# Substitutions in a minibinder against UPF0178 protein PH603_10040

The target is UPF0178 protein PH603_10040, from Kordiimonadales.

Target sequence: MNDVSENPPPALPDPATVHLIVDADACPVKSEILVIGARHGMAVFLVSNQWLRLDVGANVHKIVVGDGFDEADNWIADRTSTASIVVTADILLAERVLKAGGAAIGPDGRPFTAQNIASAVAMRELNSQLRAMGEISGMNKPFSNRQRSDFKVGLETLIQLRKRLVSANLQPRS

Starting binder sequence: DEDDFDFDDDYDFDDDDPTTQDERPFYRLVLNGPGAGDNTLANIQARYQMMDDYWQSRRAARARRAAAAQ

The two are predicted to dock like this:
């Protein structure tokens, strides 16, 4: 009955239903995203410039873009709606997502807001200057269980808030 | 219509995952505290700012604890 080959598929992000779009290049929380997406019955779009070798459920759509990293950003931003939650570490992509009305969250659980994007852009510019002057902040530690916990609760909360927003926007009609 | 939503508390958070127990009370305040019935984009964005403030405070506390464990 459930014929896998029938998948209507290359589902595009549906602006009527909350869904996850993942900037999947170097995303360290893909497994957590897949678990949460399956629990909510939500579509998950994994966007990457290379094929991902993950076994995934039917709710998950692998999107391979070509031609460099800006192609993933453009695919994501062009298809973001108020129903979209985008997982990305890229502050400039997150800004485009918010401008399109979607939500964005980092893999470390940080939700993006207009204020924190502006601060983060300013801080990246200062840190780039400090690195050029030899002032360094060392550290890229491995991604920890606590950062995964922060991400899980942050994403769950964004999902619930976004469902409320989308339900309010769809009023009605029937 | 078929929108009879069914918001299970367990569905929003995995109660079997002890790594989220400390955060759940704050995130329930984000979901259900003052203004929670206002589902405009502006109010939802304000709630994301509450989450970011919490995230920053948690990260700072963890960094201090990790430094003290050295």
């Amino acid at each position: 009955m459930n014929d896998v080959s029938e998948n209507p598929p290359p589902a595009l992000p549906d602006p009527a239903t909350v869904h996850l779009i993942v900037d999947a290049d170097a995303c360290p929380v893909k497994s957590e995203i897949l678990v949460i997406g399956a629990r909510h019955g939500m579509a998950v779009f994994l966007v990457s410039n290379q094929w991902l070798r993950l076994d995934v459920g039917a709710n998950v759509h692998k999107i391979v873009v070509g031609d460099g990293f800006d192609e993933a950003d453009n695919w994501i931003a062009d298809r973001t709606s108020t129903a979209s939650i985008v997982v990305t570490a890229d502050i400039l992509l997150a800004e485009r997502v918010l401008k399109a009305g979607g939500a964005a969250i980092g893999p470390d659980g940080r939700p993006f807001t207009a204020q924190n994007i502006a601060s983060a852009v300013a801080m990246r510019e200062l840190n780039s200057q400090l690195r050029a002057m030899g002032e360094i902040s060392g550290m890229n530690k491995p991604f920890s269980n606590r950062q995964r916990s922060d991400f899980k609760v942050g994403l769950e909360t964004l999902i619930q808030l976004r469902k409320r927003l989308v339900s309010a926007n769809l009023q009605p009609r029937s | 219509d078929e929108d009879d939503f069914d918001f299970d508390d367990d569905y929003d958070f995995d109660d079997d995952d002890p790594t989220t127990q400390d955060e759940r009370p704050f995130y329930r305040l984000v979901l259900n505290g003052p203004g929670a019935g206002d589902n405009t984009l502006a109010n939802i964005q304000a709630r994301y700012q509450m989450m970011d403030d919490y995230w920053q405070s948690r990260r700072a506390a963890r960094a201090r604890r990790a430094a003290a464990a050295q």

Every structure and every verdict on binding here comes from prediction, not measurement.

## Helix 2 and the N-terminal loop

The first mutant changes Asp52 to Glu and Gln56 to Met in the binder's helix 2, and predicted binding is reduced. Glu52 keeps the salt bridge to target Arg110 and the hydrogen bond to target Asn116, while residue 56 still only grazes that arginine. The contacts do not explain the loss.

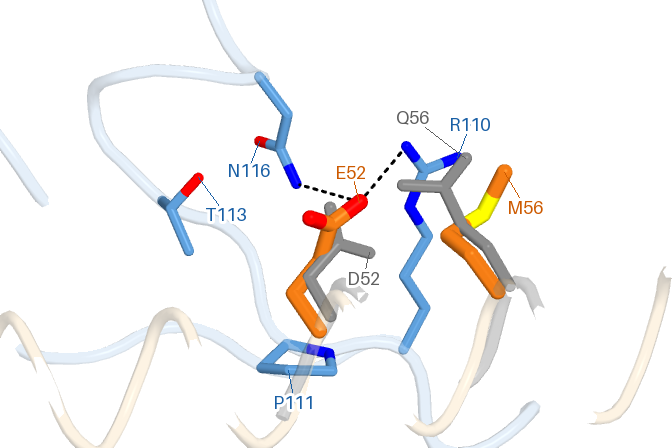
Asp52 to Glu and Gln56 to Met near target Arg110 and Asn116, with old side chains gray, new ones orange and target residues blue. Throughout, dashed lines are the polar contacts of just the one model drawn; a bond that most other predictions lack is treated as absent in the text.

Tyr11 to Glu, Asp12 to Ser and Asp17 to Glu in the binder's N-terminal loop accompany Met51 to Arg in helix 2. Predicted affinity decreases sharply, and no reliable complex emerges. Met51 normally lies against target Pro111, Gly154, Thr157 and Leu158. Placing a charge in this largely nonpolar patch is a plausible cause, although the loop changes may contribute.

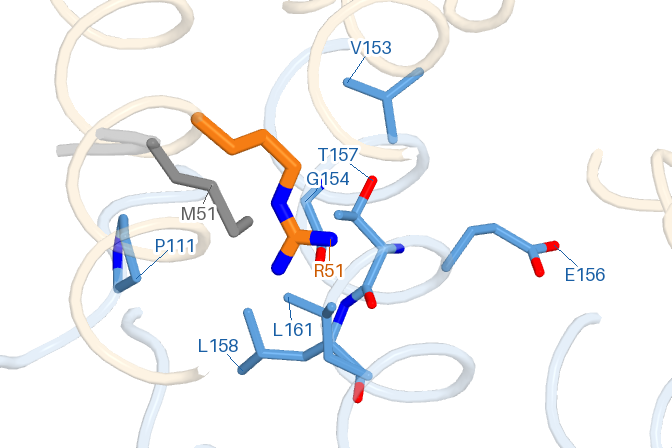
Met51 to Arg, overlaid on the parent pose, with target Pro111, Gly154, Thr157 and Leu158.

A binder with Asp14 to Glu, Leu31 to Ala, Gln49 to Arg and Arg62 to Leu is predicted to bind worse. Its placement is uncertain, leaving the old contacts as the only guide. Leu31 in helix 1 covers target Thr157, Gln160, Leu161 and Arg164, a surface alanine probably cannot span. In helix 2, the hydrogen bond from Gln49 to target Thr113 and the salt bridge from Arg62 to target Asp150 are also at stake.

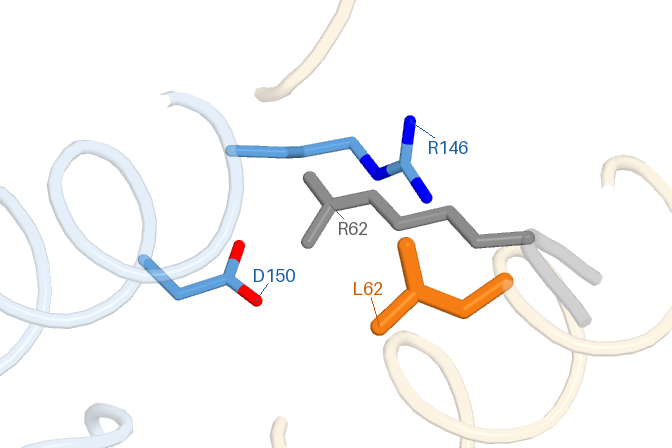
Arg62 to Leu, overlaid on the parent pose, with target Arg146 and Asp150.

With Tyr11 to Asn and Asp12 to Tyr in the binder's loop, predicted binding is essentially unchanged. Residue 11 has no lasting partner in either form, and Tyr12 only skims target Arg39, Glu156 and Gln160. The starting design remains the parent sequence.

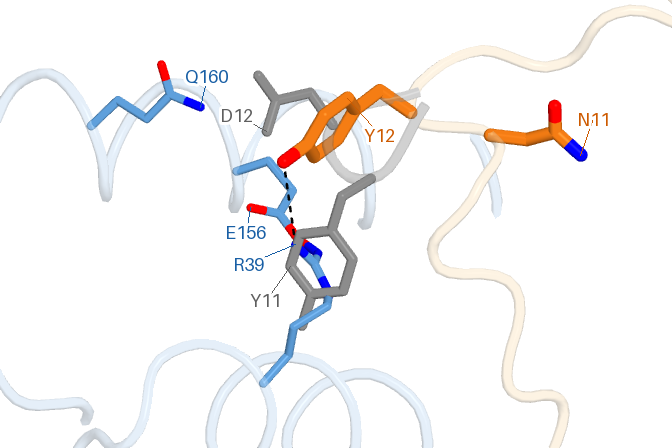
Tyr11 to Asn and Asp12 to Tyr near target Arg39, Glu156 and Gln160, with the parent overlaid on the new pose.

## Both helices and their flanking loops

Combining Tyr11 to Lys, Thr20 to Ile, Asn32 to Gln and Arg47 to Glu makes the design much less likely to bind, by the model. In the parent, loop residue Thr20 meets target Val153, Asn32 in helix 1 hydrogen-bonds to target Arg164, and Arg47 in helix 2 rests on target Leu161. Glutamate may cover that leucine less well than arginine's longer chain, but the mutant has no dependable pose to confirm this.

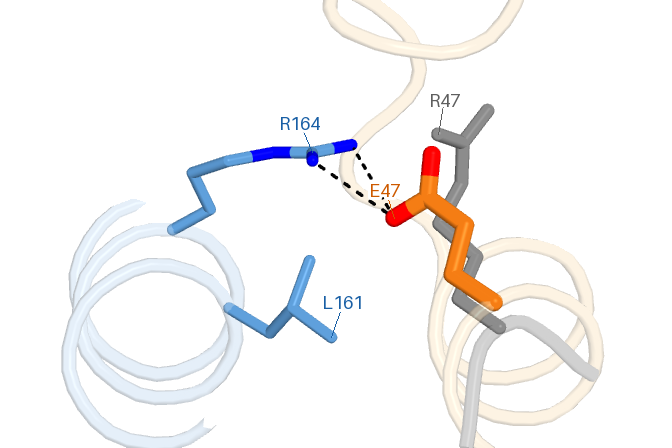
Arg47 to Glu beside target Leu161 and Arg164.

Leu41 to Ala with Arg62 to Tyr, both in helix 2, is computed to be unfavorable. Alanine gives up most of the contact with target Leu165. Tyr62 hydrogen-bonds to target Arg146 and Asp150 but cannot keep the salt bridge to the latter. The binder shifts, bringing Phe5 and Phe7 onto the target while Gln49 leaves target Thr113 and Met51 leaves target Leu158. Either substitution could be responsible.

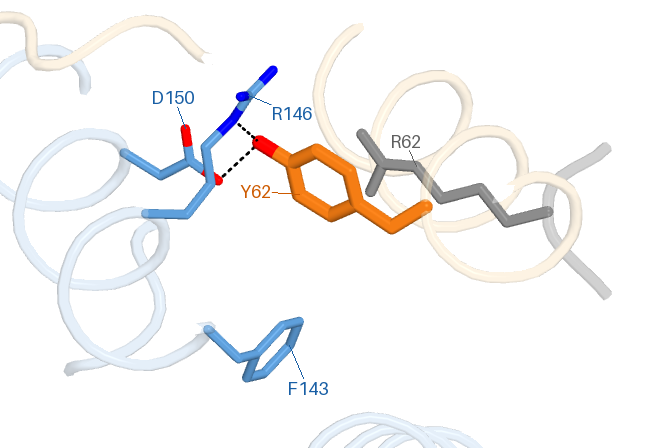
Arg62 to Tyr near target Arg146 and Asp150, with the parent overlaid on the new pose.

When the binder takes Asp4 to Glu in the loop and Tyr48 to Glu in helix 2, predicted affinity increases. Tyr48 contacts target Ala103, Leu158 and Leu161 and hydrogen-bonds to target Arg162. Glu48 covers less surface, but stays on Leu158 and forms a salt bridge with that arginine, while binder Ile44 gains target Leu165. Since residue 4 makes no stable contact, the charge pair is the likelier explanation. Both substitutions enter the parent sequence.

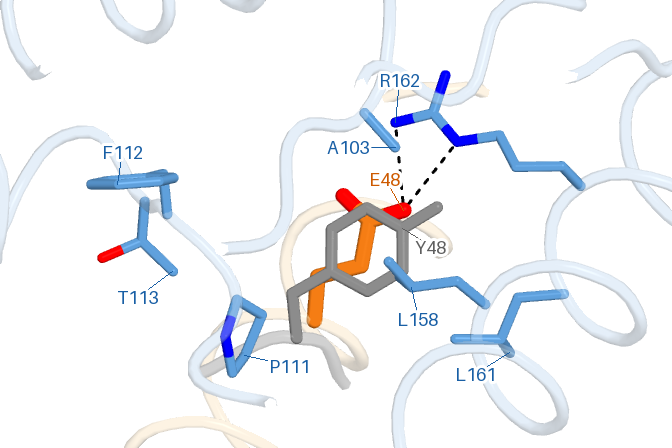
Tyr48 to Glu among target Ala103, Leu158, Leu161 and Arg162.

The next mutant carries Thr20 to Asp, Leu31 to Tyr, Ile44 to Lys and Trp55 to Gln, and is predicted to bind far worse. It cannot be placed with confidence. In the parent's helix 2, Ile44 sits on target Leu161 and Leu165, while Trp55 lies across target Asp108, Gly109 and Arg110 and hydrogen-bonds to the Asp108 backbone. A charge among leucines and the loss of a broad ring could both be costly, as could crowding at position 31.

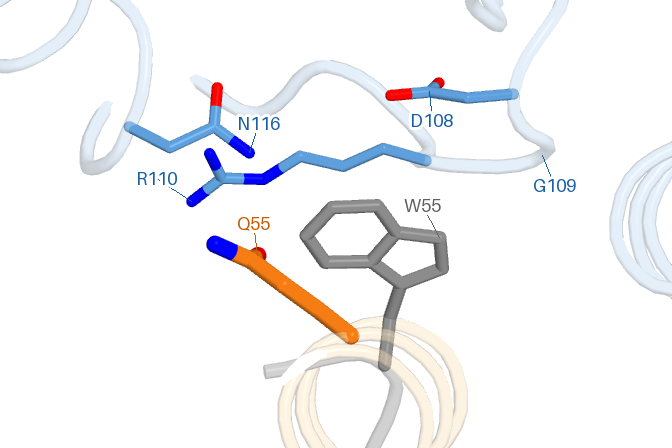
Trp55 to Gln, overlaid on the parent pose, with target Asp108, Gly109 and Arg110.

Glu23 to Val in helix 1 and Leu41 to Tyr in helix 2 leave predicted binding about the same. Val23 removes a negative charge near target Asp150 and meets target Val153, and Tyr41 adds a hydrogen bond to the backbone of target Gly101. Binder Trp55, however, loses its hydrogen bond, so gains and losses may cancel. Neither substitution is kept.

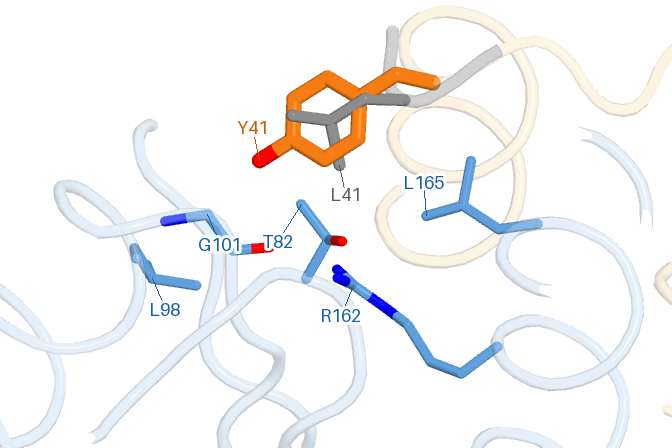
Leu41 to Tyr near target Thr82, Gly101 and Leu165.

Phe5 to Ala in the loop joins Leu41 to Met, Ile44 to Glu and Met51 to Gln in helix 2. Predicted binding is greatly reduced, with no trustworthy pose. Alanine removes the ring that meets target Gln160, and positions 44 and 51 turn polar where they face target leucines. The result fits a need for nonpolar side chains there, without isolating either position.

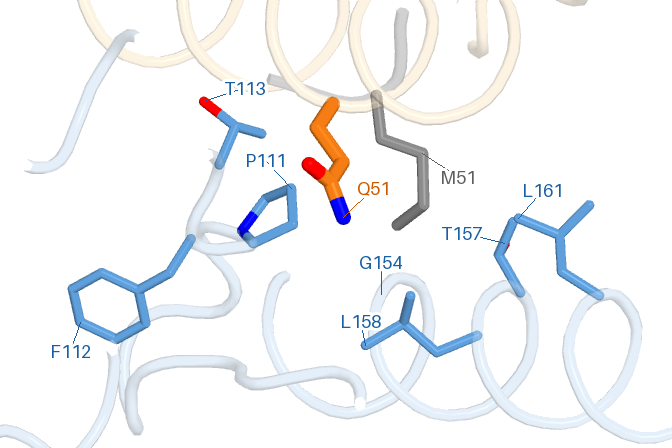
Met51 to Gln, overlaid on the parent pose, with target Pro111, Thr157 and Leu158.

Tyr27 to Thr in helix 1, paired with Ile44 to Trp in helix 2, is computed to be strongly unfavorable. The new arrangement is unresolved. Threonine may be too short to replace the ring on target Val153 and Thr157, and tryptophan, although hydrophobic, may be too bulky for the site on target Leu161 and Leu165.

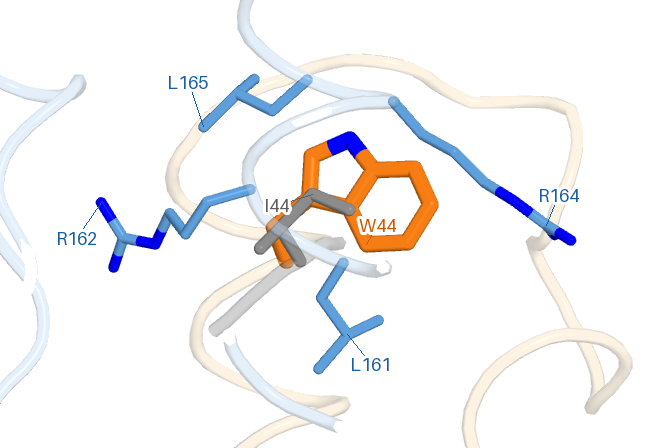
Ile44 to Trp beside target Leu161 and Leu165.

After Tyr11 to Ile in the loop and Arg47 to Trp in helix 2, predicted affinity decreases. Ile11 sits more firmly on target Glu156, and Trp47 retains target Leu161. The binder moves, however, separating Leu31 from target Thr157 and breaking the hydrogen bond from Asn32 to target Arg164. These losses along helix 1 may outweigh the local gain.

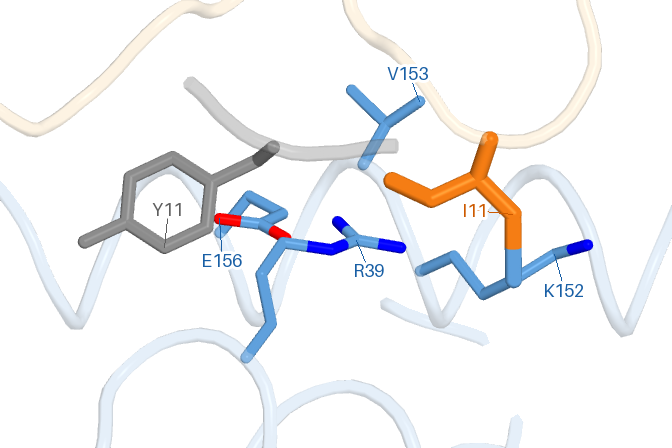
Tyr11 to Ile near target Lys152 and Glu156, with the parent overlaid on the new pose.

## Around the loop between the helices

Glu23 to Pro, Pro25 to Asp and Val30 to Leu in helix 1 come with Asn39 to Pro in the connecting loop. This mutant is predicted to bind better. The longer Leu30 settles on target Leu161, which valine hardly reaches, and Pro23 removes the like charge near target Asp150; residue 25 has no regular partner. Residue 39 trades target Arg164 for Ala168, and that arginine hydrogen-bonds to the binder's Ala36 backbone instead of Asn32. The contributions cannot be separated, and all four substitutions join the parent sequence.

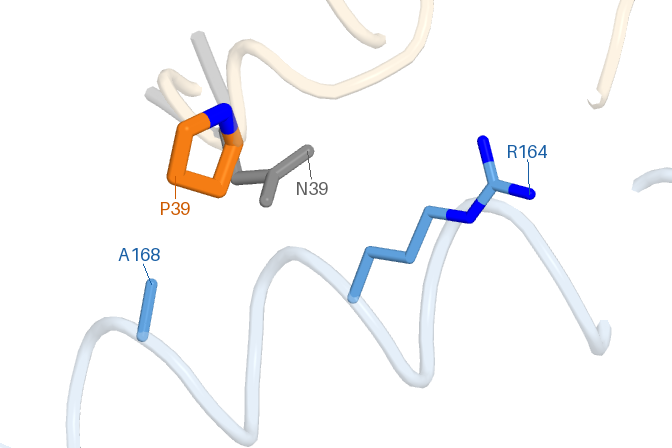
Asn39 to Pro near target Arg164 and Ala168.

With Phe13 to Leu, Leu30 to Tyr, Leu41 to Gln and Glu48 to Pro, the design is far less likely to bind, by the model, and finds no convincing placement. Proline removes the charge that pairs with target Arg162 and probably distorts helix 2. The other changes alter side chains that rest on target Ser149, Val153, Leu161 and Leu165, so they may share the cost.

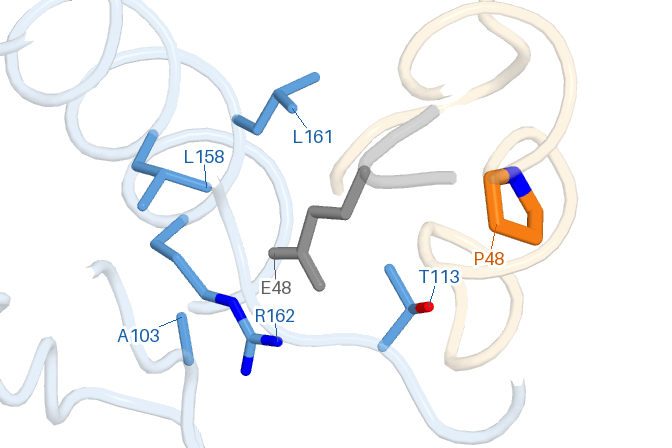
Glu48 to Pro, overlaid on the parent pose, with target Leu158 and Arg162.

Thr40 to Ser and Leu41 to Arg, where the loop enters helix 2, improve predicted binding. Residue 40 remains at the fringe of target Leu165. Arg41 gives up leucine's close fit there and only brushes target Thr82, Gly101 and Leu165. Elsewhere, binder Ile44 exchanges target Arg162 for Leu165, and binder Phe5 gains target His40. The substituted residues' own contacts do not explain the gain, which may be indirect. Both substitutions are kept.

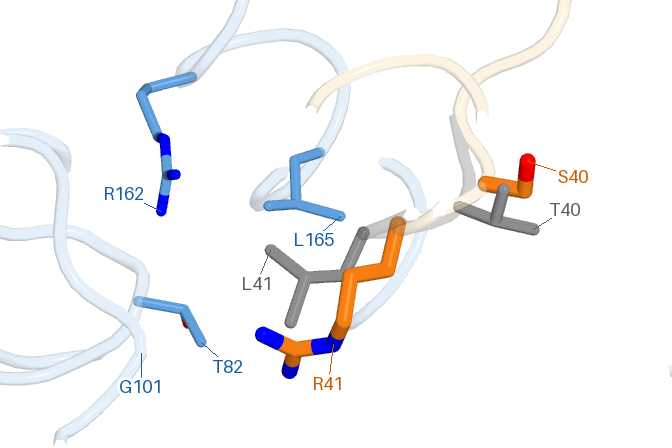
Thr40 to Ser and Leu41 to Arg near target Thr82, Gly101 and Leu165.

## The complete interface

The best design carries Asp4 to Glu, Glu23 to Pro, Pro25 to Asp, Val30 to Leu, Asn39 to Pro, Thr40 to Ser, Leu41 to Arg and Tyr48 to Glu. It is predicted to bind far better than the start, with a confidently modelled interface.

Final binder sequence: DEDEFDFDDDYDFDDDDPTTQDPRDFYRLLLNGPGAGDPSRANIQAREQMMDDYWQSRRAARARRAAAAQ

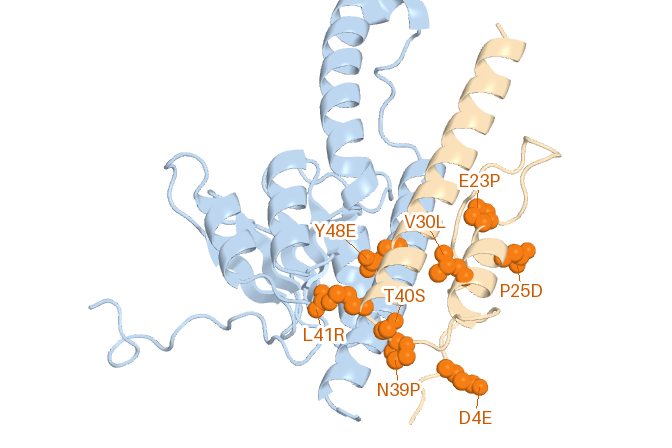
The final complex, with the target pale blue, the binder pale orange and side chains that differ from the start as orange spheres.

The predictions favor nonpolar cover along the target helix from Val153 to Leu165, supplied by binder Tyr27, Leu30, Leu31, Ile44, Met51 and the long chain of Arg47, with the Trp55 ring on the target loop around Gly109. Around this core they favor complementary charges: binder Glu48 with target Arg162, binder Asp52 with target Arg110, and binder Arg58 and Arg62 with target Asp150. The binder's N-terminal loop adds aromatic contacts and aspartates that pair with target Arg39, Arg146 and Lys152.

Binder positions 23 and 41 accept varied side chains, and extra contacts alone do not ensure better predicted binding. The predictions disfavor mutants with polar or charged residues at 44 or 51, large size changes at 27, 31 or 44, or proline at 48, although each of these appears only alongside other substitutions.